# Nanobody interface review: UPF0102 protein DBY42_05730

The target is UPF0102 protein DBY42_05730 from Bacillota.

Target sequence: MDNQSKGKRGEALAEAYLVEHGYWILARRYRCQRGENDLIAQRGNTLCFCEVKARSGLRYGSGAEAVTRTKRVAATQAAMHYLMEHPHQGPLRFDVLEVDLSTGQVRHIPSAFEAVLD

Starting nanobody sequence: QVQLQESGGGLVQPGGSLRLSCAASGSISSFGQLGWYRQPPGKQREWVATIFSDGSTIYADSVKGRFAISRDNAKNTVYLQMNDLKPEDTAVYYCNARPGPSESWGQGTQVTVSS

Folding the sequences together gives this model.
């Protein structure tokens, strides 16, 4: 199975996890000039900007430690762009969803990293 | 607020098929997330399937490969085709629509899978 199919499967599993846990999916592969978010989802009044990390057969450390500063800056820029078009009056979070493609299991790491400006 | 009404439930033998319908009182074409949930006897309501506005779909593991969700925006209707039904699929099935901050639920339709 090629990498493009694995990426799509990982995102589908992450989406299924979020919907199953009461999240509303607001955007998928949200992009702007300066960044992107894999998923944007909401549960209650909390808006979550999500990064999906999918792998086959693996061992992990912390998902937060694996997200590079460059990726955190890009995610923050996309989130700011989203909020300019869709104002939100509640808590904001940057989350990681780790997907094990071999088992289909998803590990949700809320507040995996903080916003990074500049 | 859109109102939702499910139909198509009934009694069916294991291995059988049913098609559920969910009729909406208004337009669903702009709804980003439409789904089916079910509540088995004595258990909490659980998610079954979701269809997004772009036509993409996701399913719970327990129904993947057996159930198919679809939407007909012209008829303001969401469907759930259920094949290869098993006794554990016995539940009240609910349709759900979430066009924004609020959500709407149907009143449910009973599906019973028994020999």
């Amino acid at each position: 199975m090629d990498n493009q199919s694995k990426g799509k499967r990982g995102e589908a599993l992450a989406e299924a996890y979020l919907v199953e846990h009461g999240y509303w999916i607001l955007a998928r592969r949200y992009r702007c000039q300066r960044g992107e978010n894999d998923l944007i989802a909401q549960r209650g009044n909390t808006l979550c900007f999500c990064e999906v990390k999918a792998r086959s057969g693996l061992r992990y450390g912390s998902g937060a430690e694996a997200v590079t500063r460059t990726k955190r800056v890009a995610a923050t820029q996309a989130a700011m762009h989203y909020l300019m078009e869709h104002p939100h009056q509640g808590p904001l979070r940057f989350d990681v969803l780790e997907v094990d493609l071999s088992t289909g299991q998803v590990r949700h790491i809320p507040s995996a990293f903080e916003a990074v400006l500049d | 607020q859109v109102q939702l009404q499910e139909s198509g439930g009934g009694l069916v033998q294991p291995g059988g098929s049913l098609r559920l319908s969910c009729a909406a009182s208004g337009s669903i074409s702009s709804f980003g997330q439409l789904g089916w949930y079910r509540q088995p006897p004595g258990k909490q309501r659980e998610w079954v399937a979701t269809i997004f506005s772009d036509g993409s779909t996701i399913y719970a593991d327990s129904v993947k490969g057996r159930f198919a969700i679809s939407r007909d925006n012209a008829k303001n209707t969401v469907y759930l085709q259920m094949n290869d039904l098993k006794p554990e699929d016995t539940a009240v099935y609910y349709c759900n629509a979430r066009p924004g901050p609020s959500e709407s639920w149907g009143q449910g339709t009973q599906v019973t899978v028994s020999s």

All structures and mutation effects described here come from computation, with no experimental measurement.

## CDR2 and the surface around target Arg28

The first variant, p.Phe52Leu + p.Asp54Ser + p.Ser56Thr + p.Arg98Phe (numbered sequentially along the chain), ranks far below the starting design. In that design, target Arg28 packs against binder Phe52, forms a salt bridge with binder Asp54 and hydrogen-bonds to binder Ser56, while binder Arg98 lies against target Trp24. The variant has no reliable pose, possibly because these partners all change together. The starting design remains the parent sequence, the best so far, which only a higher-ranking variant replaces.

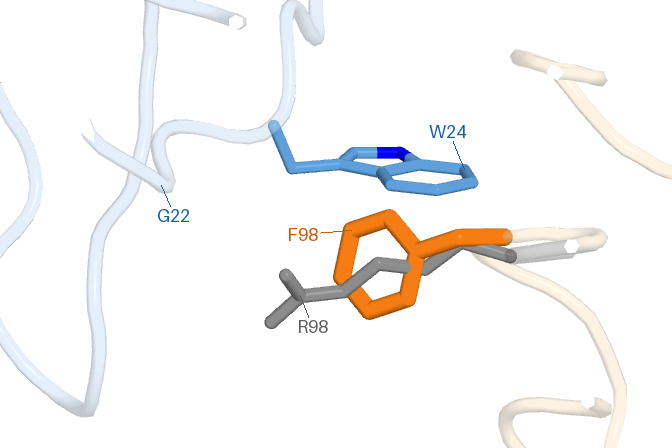
The p.Arg98Phe mutation, overlaid on the parent pose, with the old side chain gray, the new one orange, and target Gly22 and Trp24 blue. Throughout, dashed lines are the polar contacts of just the one model drawn; the text follows the consensus of the predictions, so the two can differ.

The combination p.Ile58Val + p.Tyr59Ala + p.Gly100Val is expected to hurt badly. Binder Ile58 rests on Glu15, Ala16 and Val19 of a target helix, while binder Tyr59 and Gly100 only graze the target. Smaller side chains at 58 and 59 may cover the helix less well, though the modelled complex is too uncertain to confirm this.

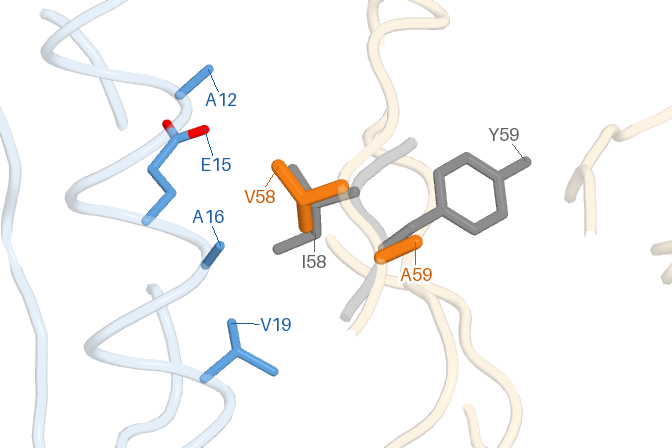
Binder p.Ile58Val + p.Tyr59Ala beside target Glu15, Ala16 and Val19.

With p.Phe52Pro + p.Asp54Glu + p.Ser56Asn + p.Ile58Tyr, the design ranks much lower and cannot be placed reliably. Glutamate keeps the charge at 54, but proline removes the ring that meets target Ile25 and Arg28, and it may also distort the CDR2 backbone.

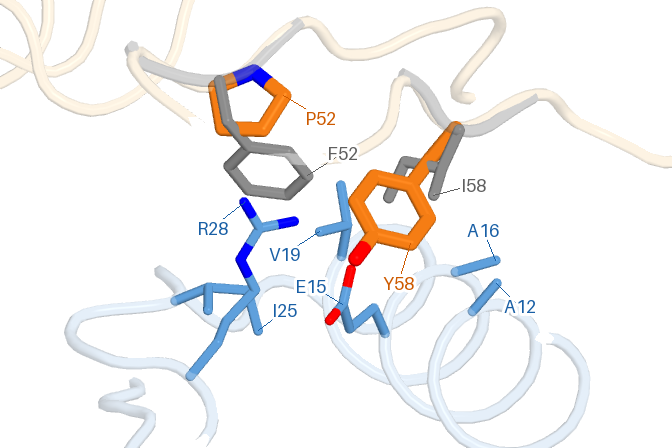
Binder p.Phe52Pro + p.Ile58Tyr on the parent pose, with target Glu15, Val19, Ile25 and Arg28.

The pair p.Phe52Gln + p.Ser56Tyr also ranks far lower. A flexible amide replaces the ring on target Ile25, and a bulky ring replaces the serine bonded to target Arg28. Either could spoil the fit, but no dependable pose shows which.

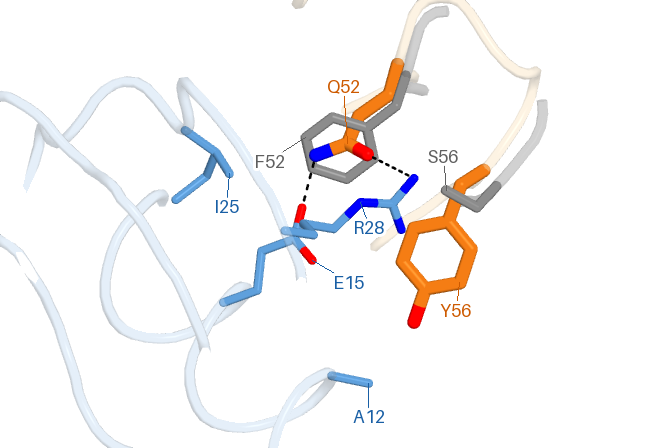
Binder p.Phe52Gln + p.Ser56Tyr near target Glu15, Ile25 and Arg28.

Next, p.Phe52Leu + p.Ser56Asp + p.Tyr59Ile + p.Ala97Ile is expected to hurt considerably. Aspartate could in principle pair with target Arg28, but it may be repelled by binder Asp54. Binder positions 59 and 97 make only marginal contact beforehand, and the new contacts are unresolved.

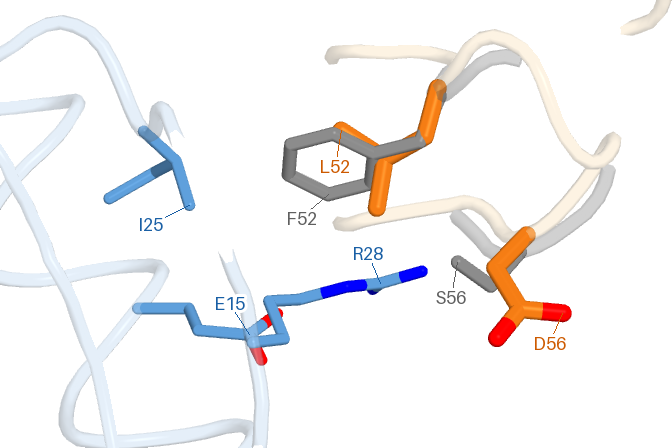
An overlay of p.Phe52Leu + p.Ser56Asp on the parent pose, with target Glu15, Ile25 and Arg28.

A much lower rank follows p.Asp54Trp + p.Ser56Tyr + p.Arg98Ser + p.Gly100Ser. Large aromatics replace the small polar partners of target Arg28, and the long side chain against target Trp24 shrinks to serine. Crowding at one site and lost packing at the other could explain why no clear pose emerges.

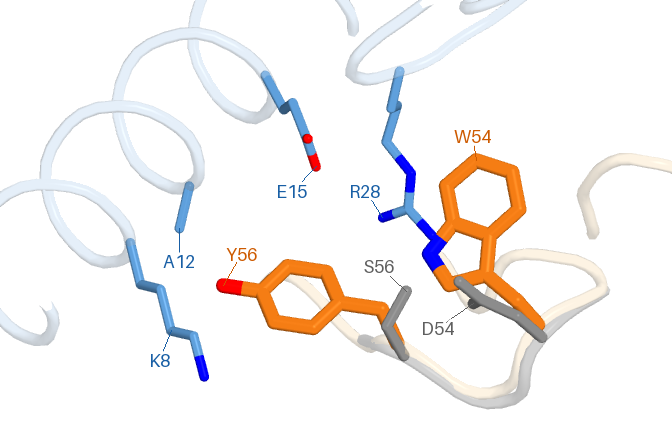
Binder p.Asp54Trp + p.Ser56Tyr on the parent pose, near target Lys8, Glu15 and Arg28.

## Binder position 58 and the target helix

The variant p.Asp54Asn + p.Ser56Gly + p.Ile58Gln + p.Gly100Lys ranks far below the parent sequence, and its placement is uncertain. It removes the charge and the hydroxyl that engage target Arg28. Polar glutamine is also probably a poorer match than isoleucine for nonpolar target Ala16 and Val19.

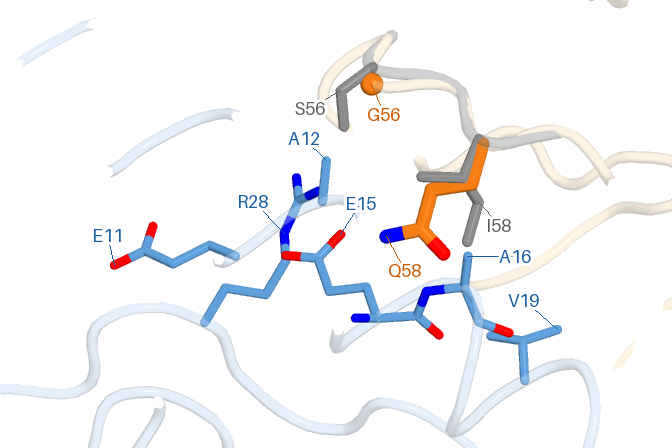
Binder p.Ser56Gly + p.Ile58Gln laid onto the parent pose, with target Ala16, Val19 and Arg28.

Introducing p.Ile58Phe + p.Arg98Thr + p.Pro99Val + p.Gly100Ser is expected to hurt greatly. It enlarges the side chain on the target helix and rewrites the CDR3 stretch beside target Trp24. Without a trustworthy pose, the contacts cannot explain the loss.

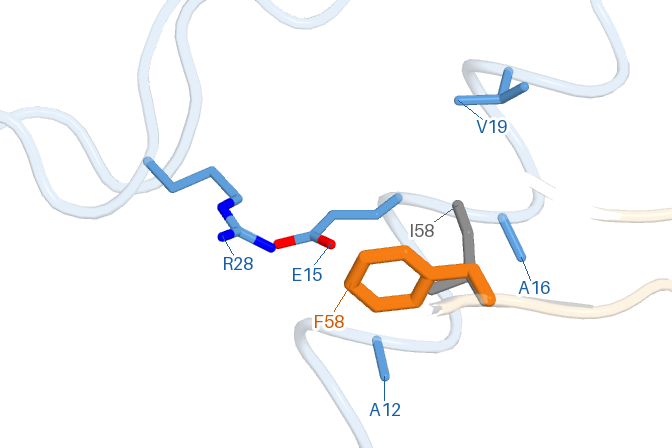
Binder p.Ile58Phe on the parent pose, beside target Glu15, Ala16 and Val19.

The double mutation p.Ile58Trp + p.Arg98Phe ranks much lower. Rings replace the side chains lying on the target helix and on target Trp24. Tryptophan may be too bulky for the space isoleucine occupies, although the variant's position is not resolved.

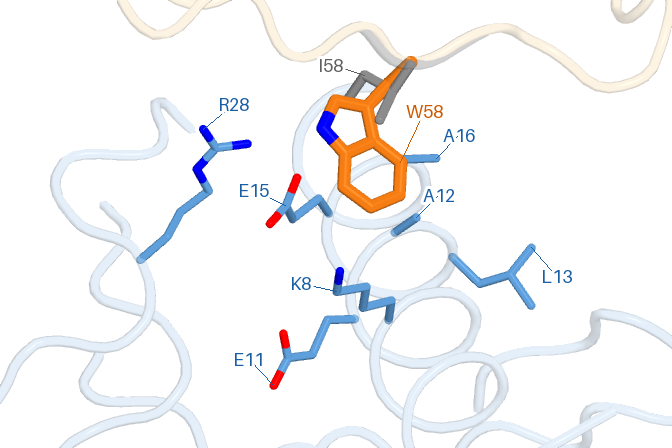
An overlay of p.Ile58Trp on the parent pose, with target Ala12, Glu15 and Ala16.

## The target strand from Trp24 to Arg28

The pair p.Leu34Ala + p.Arg98Phe ranks higher and becomes the parent sequence. Where binder Arg98 packs only against target Trp24, Phe98 also reaches target Leu26, a hydrophobic patch that plausibly suits a ring better than a charged group. Binder Asn96 and Ser102 gain packing with target Trp24, and binder Gln33 with target Ile25, while binder Ile58 leaves target Ala16.

Binder position 34 has no stable target contact before or after, so any effect is probably indirect. Since Phe98 also appears in earlier, lower-ranking variants, the gain belongs to the pair.

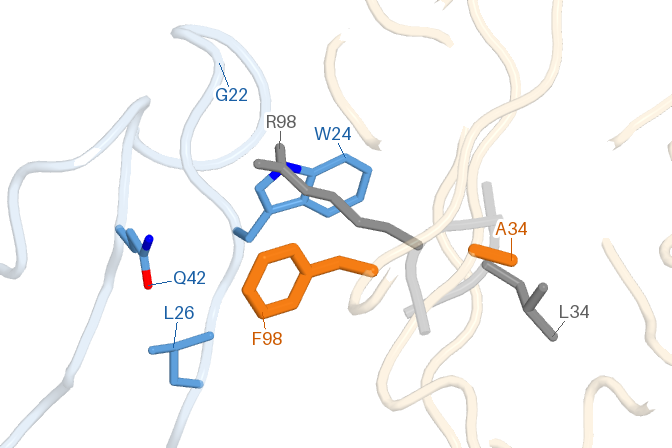
Binder p.Leu34Ala + p.Arg98Phe with target Trp24, Leu26 and Gln42.

On this background, p.Phe52Leu + p.Ser53Gly + p.Pro101Phe is expected to hurt severely. Of the replaced residues, only Phe52 consistently touches the target, at Ile25 and Arg28. Adding a glycine and removing a proline could loosen the loops, but with no credible pose the cause stays open.

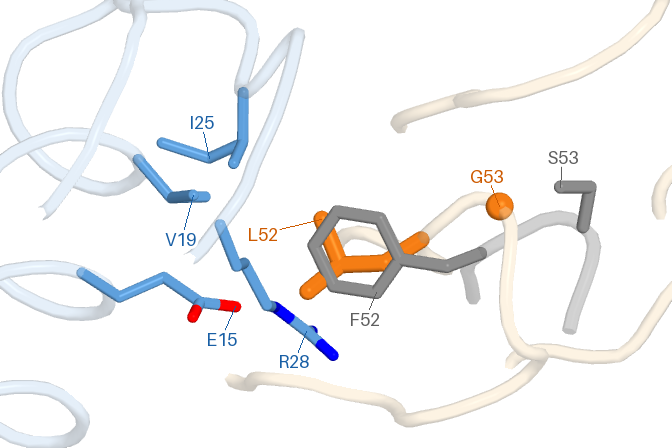
Binder p.Phe52Leu + p.Ser53Gly near target Glu15, Ile25 and Arg28.

With p.Ser56Leu + p.Ile58Val, the rank is again far lower and the pose uncertain. Leucine cannot reproduce serine's hydrogen bond to target Arg28, and valine may reach target Val19 less well than isoleucine.

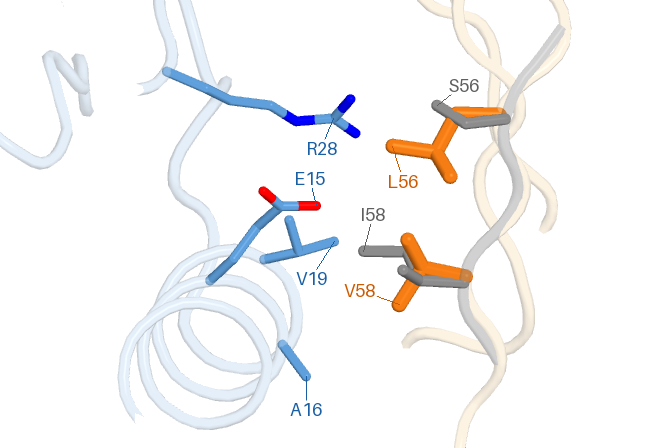
Binder p.Ser56Leu + p.Ile58Val on the parent pose, with target Val19 and Arg28.

The set p.Phe31Asn + p.Phe52Leu + p.Ser53Gly + p.Ser56Thr is expected to help and is carried forward. Binder Phe31 has no lasting contact, whereas Asn31 hydrogen-bonds to the backbone of target Ile25. Binder Gln33 adds a bond to the backbone of target Tyr23. Amides both donate and accept hydrogen bonds, which suits an exposed main chain.

In CDR2, Leu52 packs against target Glu15 instead of Ile25 and Arg28, and binder Thr56 merely brushes target Arg28, giving up serine's hydrogen bond. Binder Thr50 and Ile58 pick up target Val19 and Ala16 respectively, while binder Gln33 and Ser102 lose their recently gained packing. Leu52, Gly53 and Thr56 all occur in lower-ranking variants, so Asn31 is a plausible contributor, but no variant isolates it.

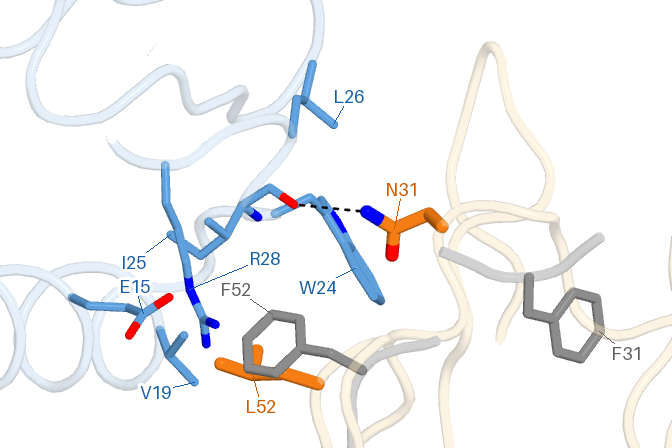
Binder p.Phe31Asn + p.Phe52Leu with target Glu15, Ile25 and Arg28.

Against the updated parent sequence, p.Gln33Val + p.Ile58Trp + p.Phe98Met + p.Pro101Thr ranks far lower. Valine cannot make glutamine's bonds to the backbone of target Tyr23 and Ile25. Methionine removes the ring now lying on target Trp24, Leu26 and Gln42, and tryptophan again adds bulk at the helix. Any of these might account for the lack of a settled pose.

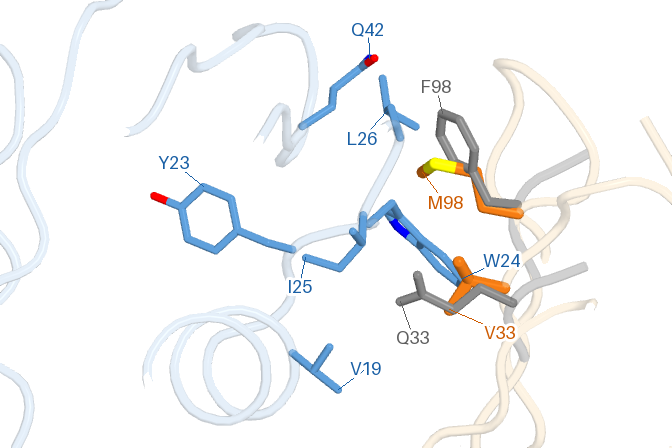
Binder p.Gln33Val + p.Phe98Met on the parent pose, with target Tyr23, Trp24, Ile25 and Leu26.

The variant p.Asn31Ser + p.Leu52Phe + p.Ile58Leu + p.Ala97Leu is expected to hurt substantially. Binder Ser31 loses the backbone bond to target Ile25, binder Gln33 its bond to target Tyr23, and binder Glu103 its bond to target Trp24. Target Val19 loses packing from binder positions 50 and 58, while binder Leu97, like alanine, only skims target Trp24.

Binder Phe52 does recover target Ile25 and Arg28, and binder Thr56 hydrogen-bonds to that arginine. This suggests that restored contact there cannot offset the losses elsewhere.

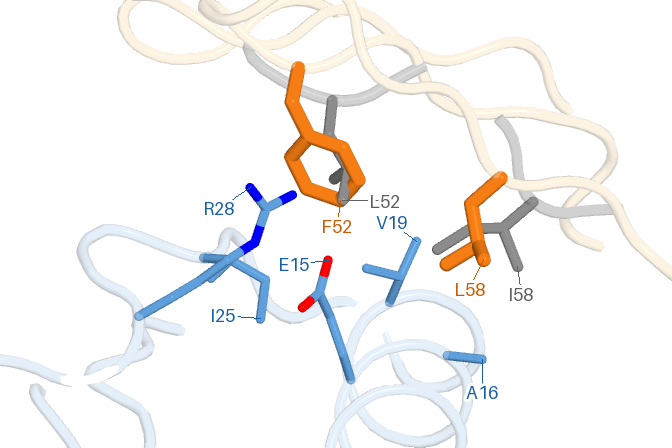
Binder p.Leu52Phe + p.Ile58Leu with target Ala16, Val19, Ile25 and Arg28.

## CDR3 and target Leu26

Adding p.Gly100Asn + p.Pro101Phe gives a higher rank, and both mutations enter the parent sequence. Binder Pro101 hardly reaches target Gln42, whereas Phe101 packs against target Leu26, possibly extending the hydrophobic contact beside binder Phe98. Position 100 makes no consistent contact either way, though asparagine could influence the loop's shape.

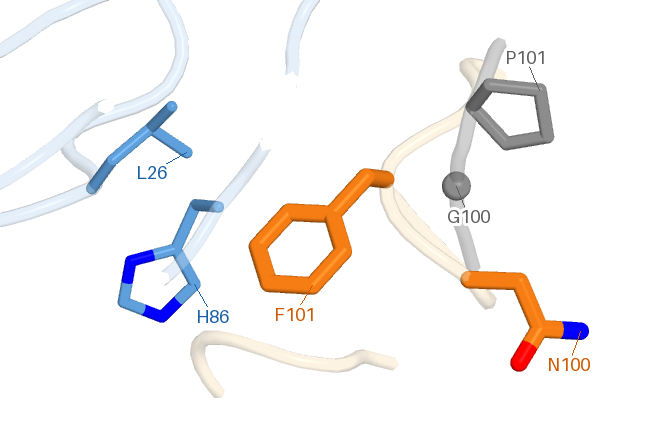
Binder p.Gly100Asn + p.Pro101Phe near target Leu26 and His86.

The combination p.Ala34Leu + p.Phe98Trp + p.Phe101Leu ranks much lower, with no reliable placement. It restores bulk at 34, enlarges the ring on target Trp24, Leu26 and Gln42, and removes the other ring on Leu26. Overcrowding around binder position 98 is one possible cause.

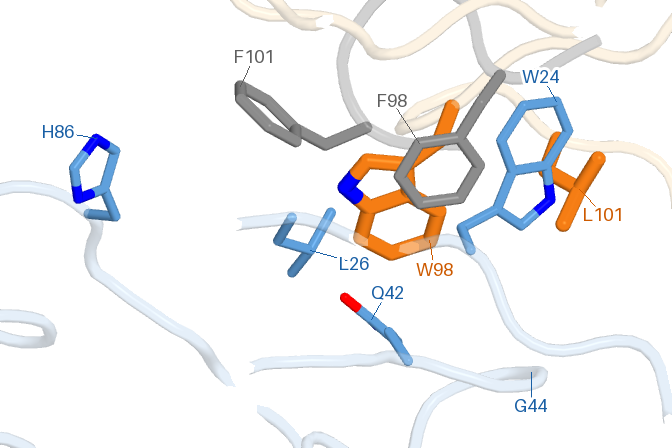
Binder p.Phe98Trp + p.Phe101Leu with target Trp24, Leu26 and Gln42.

## CDR2 between target Glu15 and Arg28

The variant p.Asp54Asn + p.Ile58Tyr + p.Phe101Ser is expected to help and becomes the parent sequence. Binder Tyr58 keeps isoleucine's packing on target Ala16 and Val19, and adds both packing and a hydrogen bond with target Glu15. A ring tipped with a hydroxyl seems well suited to this partly nonpolar, partly acidic helix face.

Binder Asn54 trades the salt bridge to target Arg28 for a hydrogen bond, and binder Ser101 lets go of target Leu26, so neither former contact appears essential here. Tyrosine's value probably depends on its neighbours, since the earlier variant combining it with binder Pro52 ranks far lower.

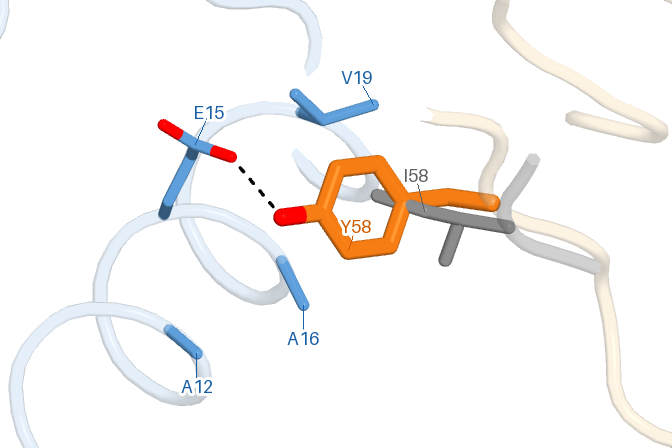
Binder p.Ile58Tyr beside target Ala12, Glu15, Ala16 and Val19.

With p.Thr50Ser + p.Leu52Ala + p.Asn54Thr + p.Phe98Tyr, the design ranks far lower. The shorter CDR2 side chains give up packing on target Val19 and Glu15 and the hydrogen bond to target Arg28. Binder Tyr98 retains target Trp24 and Leu26 but loses Gln42.

The nanobody shifts, gaining CDR3 hydrogen bonds to target Trp24 and Gly22, while binder Gln33 loses its bond to target Tyr23. The new contacts apparently do not compensate.

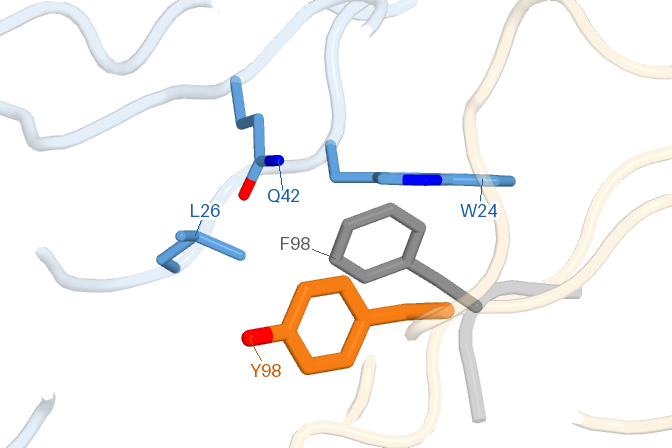
Binder p.Phe98Tyr with target Trp24, Leu26 and Gln42.

## The whole interface

The best design carries p.Phe31Asn + p.Leu34Ala + p.Phe52Leu + p.Ser53Gly + p.Asp54Asn + p.Ser56Thr + p.Ile58Tyr + p.Arg98Phe + p.Gly100Asn + p.Pro101Ser. It ranks far higher than the start, and its interface is predicted with confidence.

Final sequence: QVQLQESGGGLVQPGGSLRLSCAASGSISSNGQAGWYRQPPGKQREWVATILGNGTTYYADSVKGRFAISRDNAKNTVYLQMNDLKPEDTAVYYCNAFPNSSESWGQGTQVTVSS

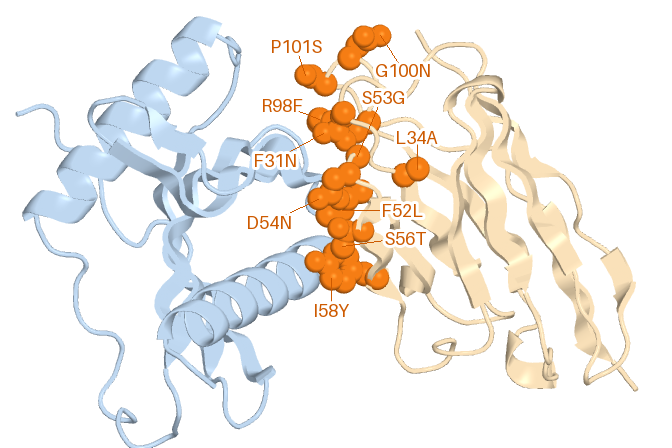
The final complex, with the target pale blue, the binder pale orange and side chains that differ from the start as orange spheres.

Along the target strand, the predictions favor phenylalanine at binder position 98, covering target Trp24, Leu26 and Gln42, together with alanine at binder position 34. Binder Asn96 and Glu103 also meet target Trp24, and the amide of binder Gln33 bonds to the backbone of target Tyr23 and Ile25. Binder Asn31 belongs to a favored combination, although its backbone bond is not among the final design's main contacts.

On the target helix, they favor packing from binder Trp47, Thr50, Leu52 and Tyr58 across target Glu15, Ala16, Val19 and Glu20, with the tyrosine also bonding to Glu15. For target Arg28, a compact hydrogen-bond acceptor at binder position 54 appears sufficient, even without a charge.

The predictions disfavor combinations with bulky residues at binder positions 54 or 56, tryptophan at 58 or 98, valine at 33, or trimmed side chains at 50 and 52. Every variant changes several residues, so these preferences describe groups of mutations and may not hold for each one alone.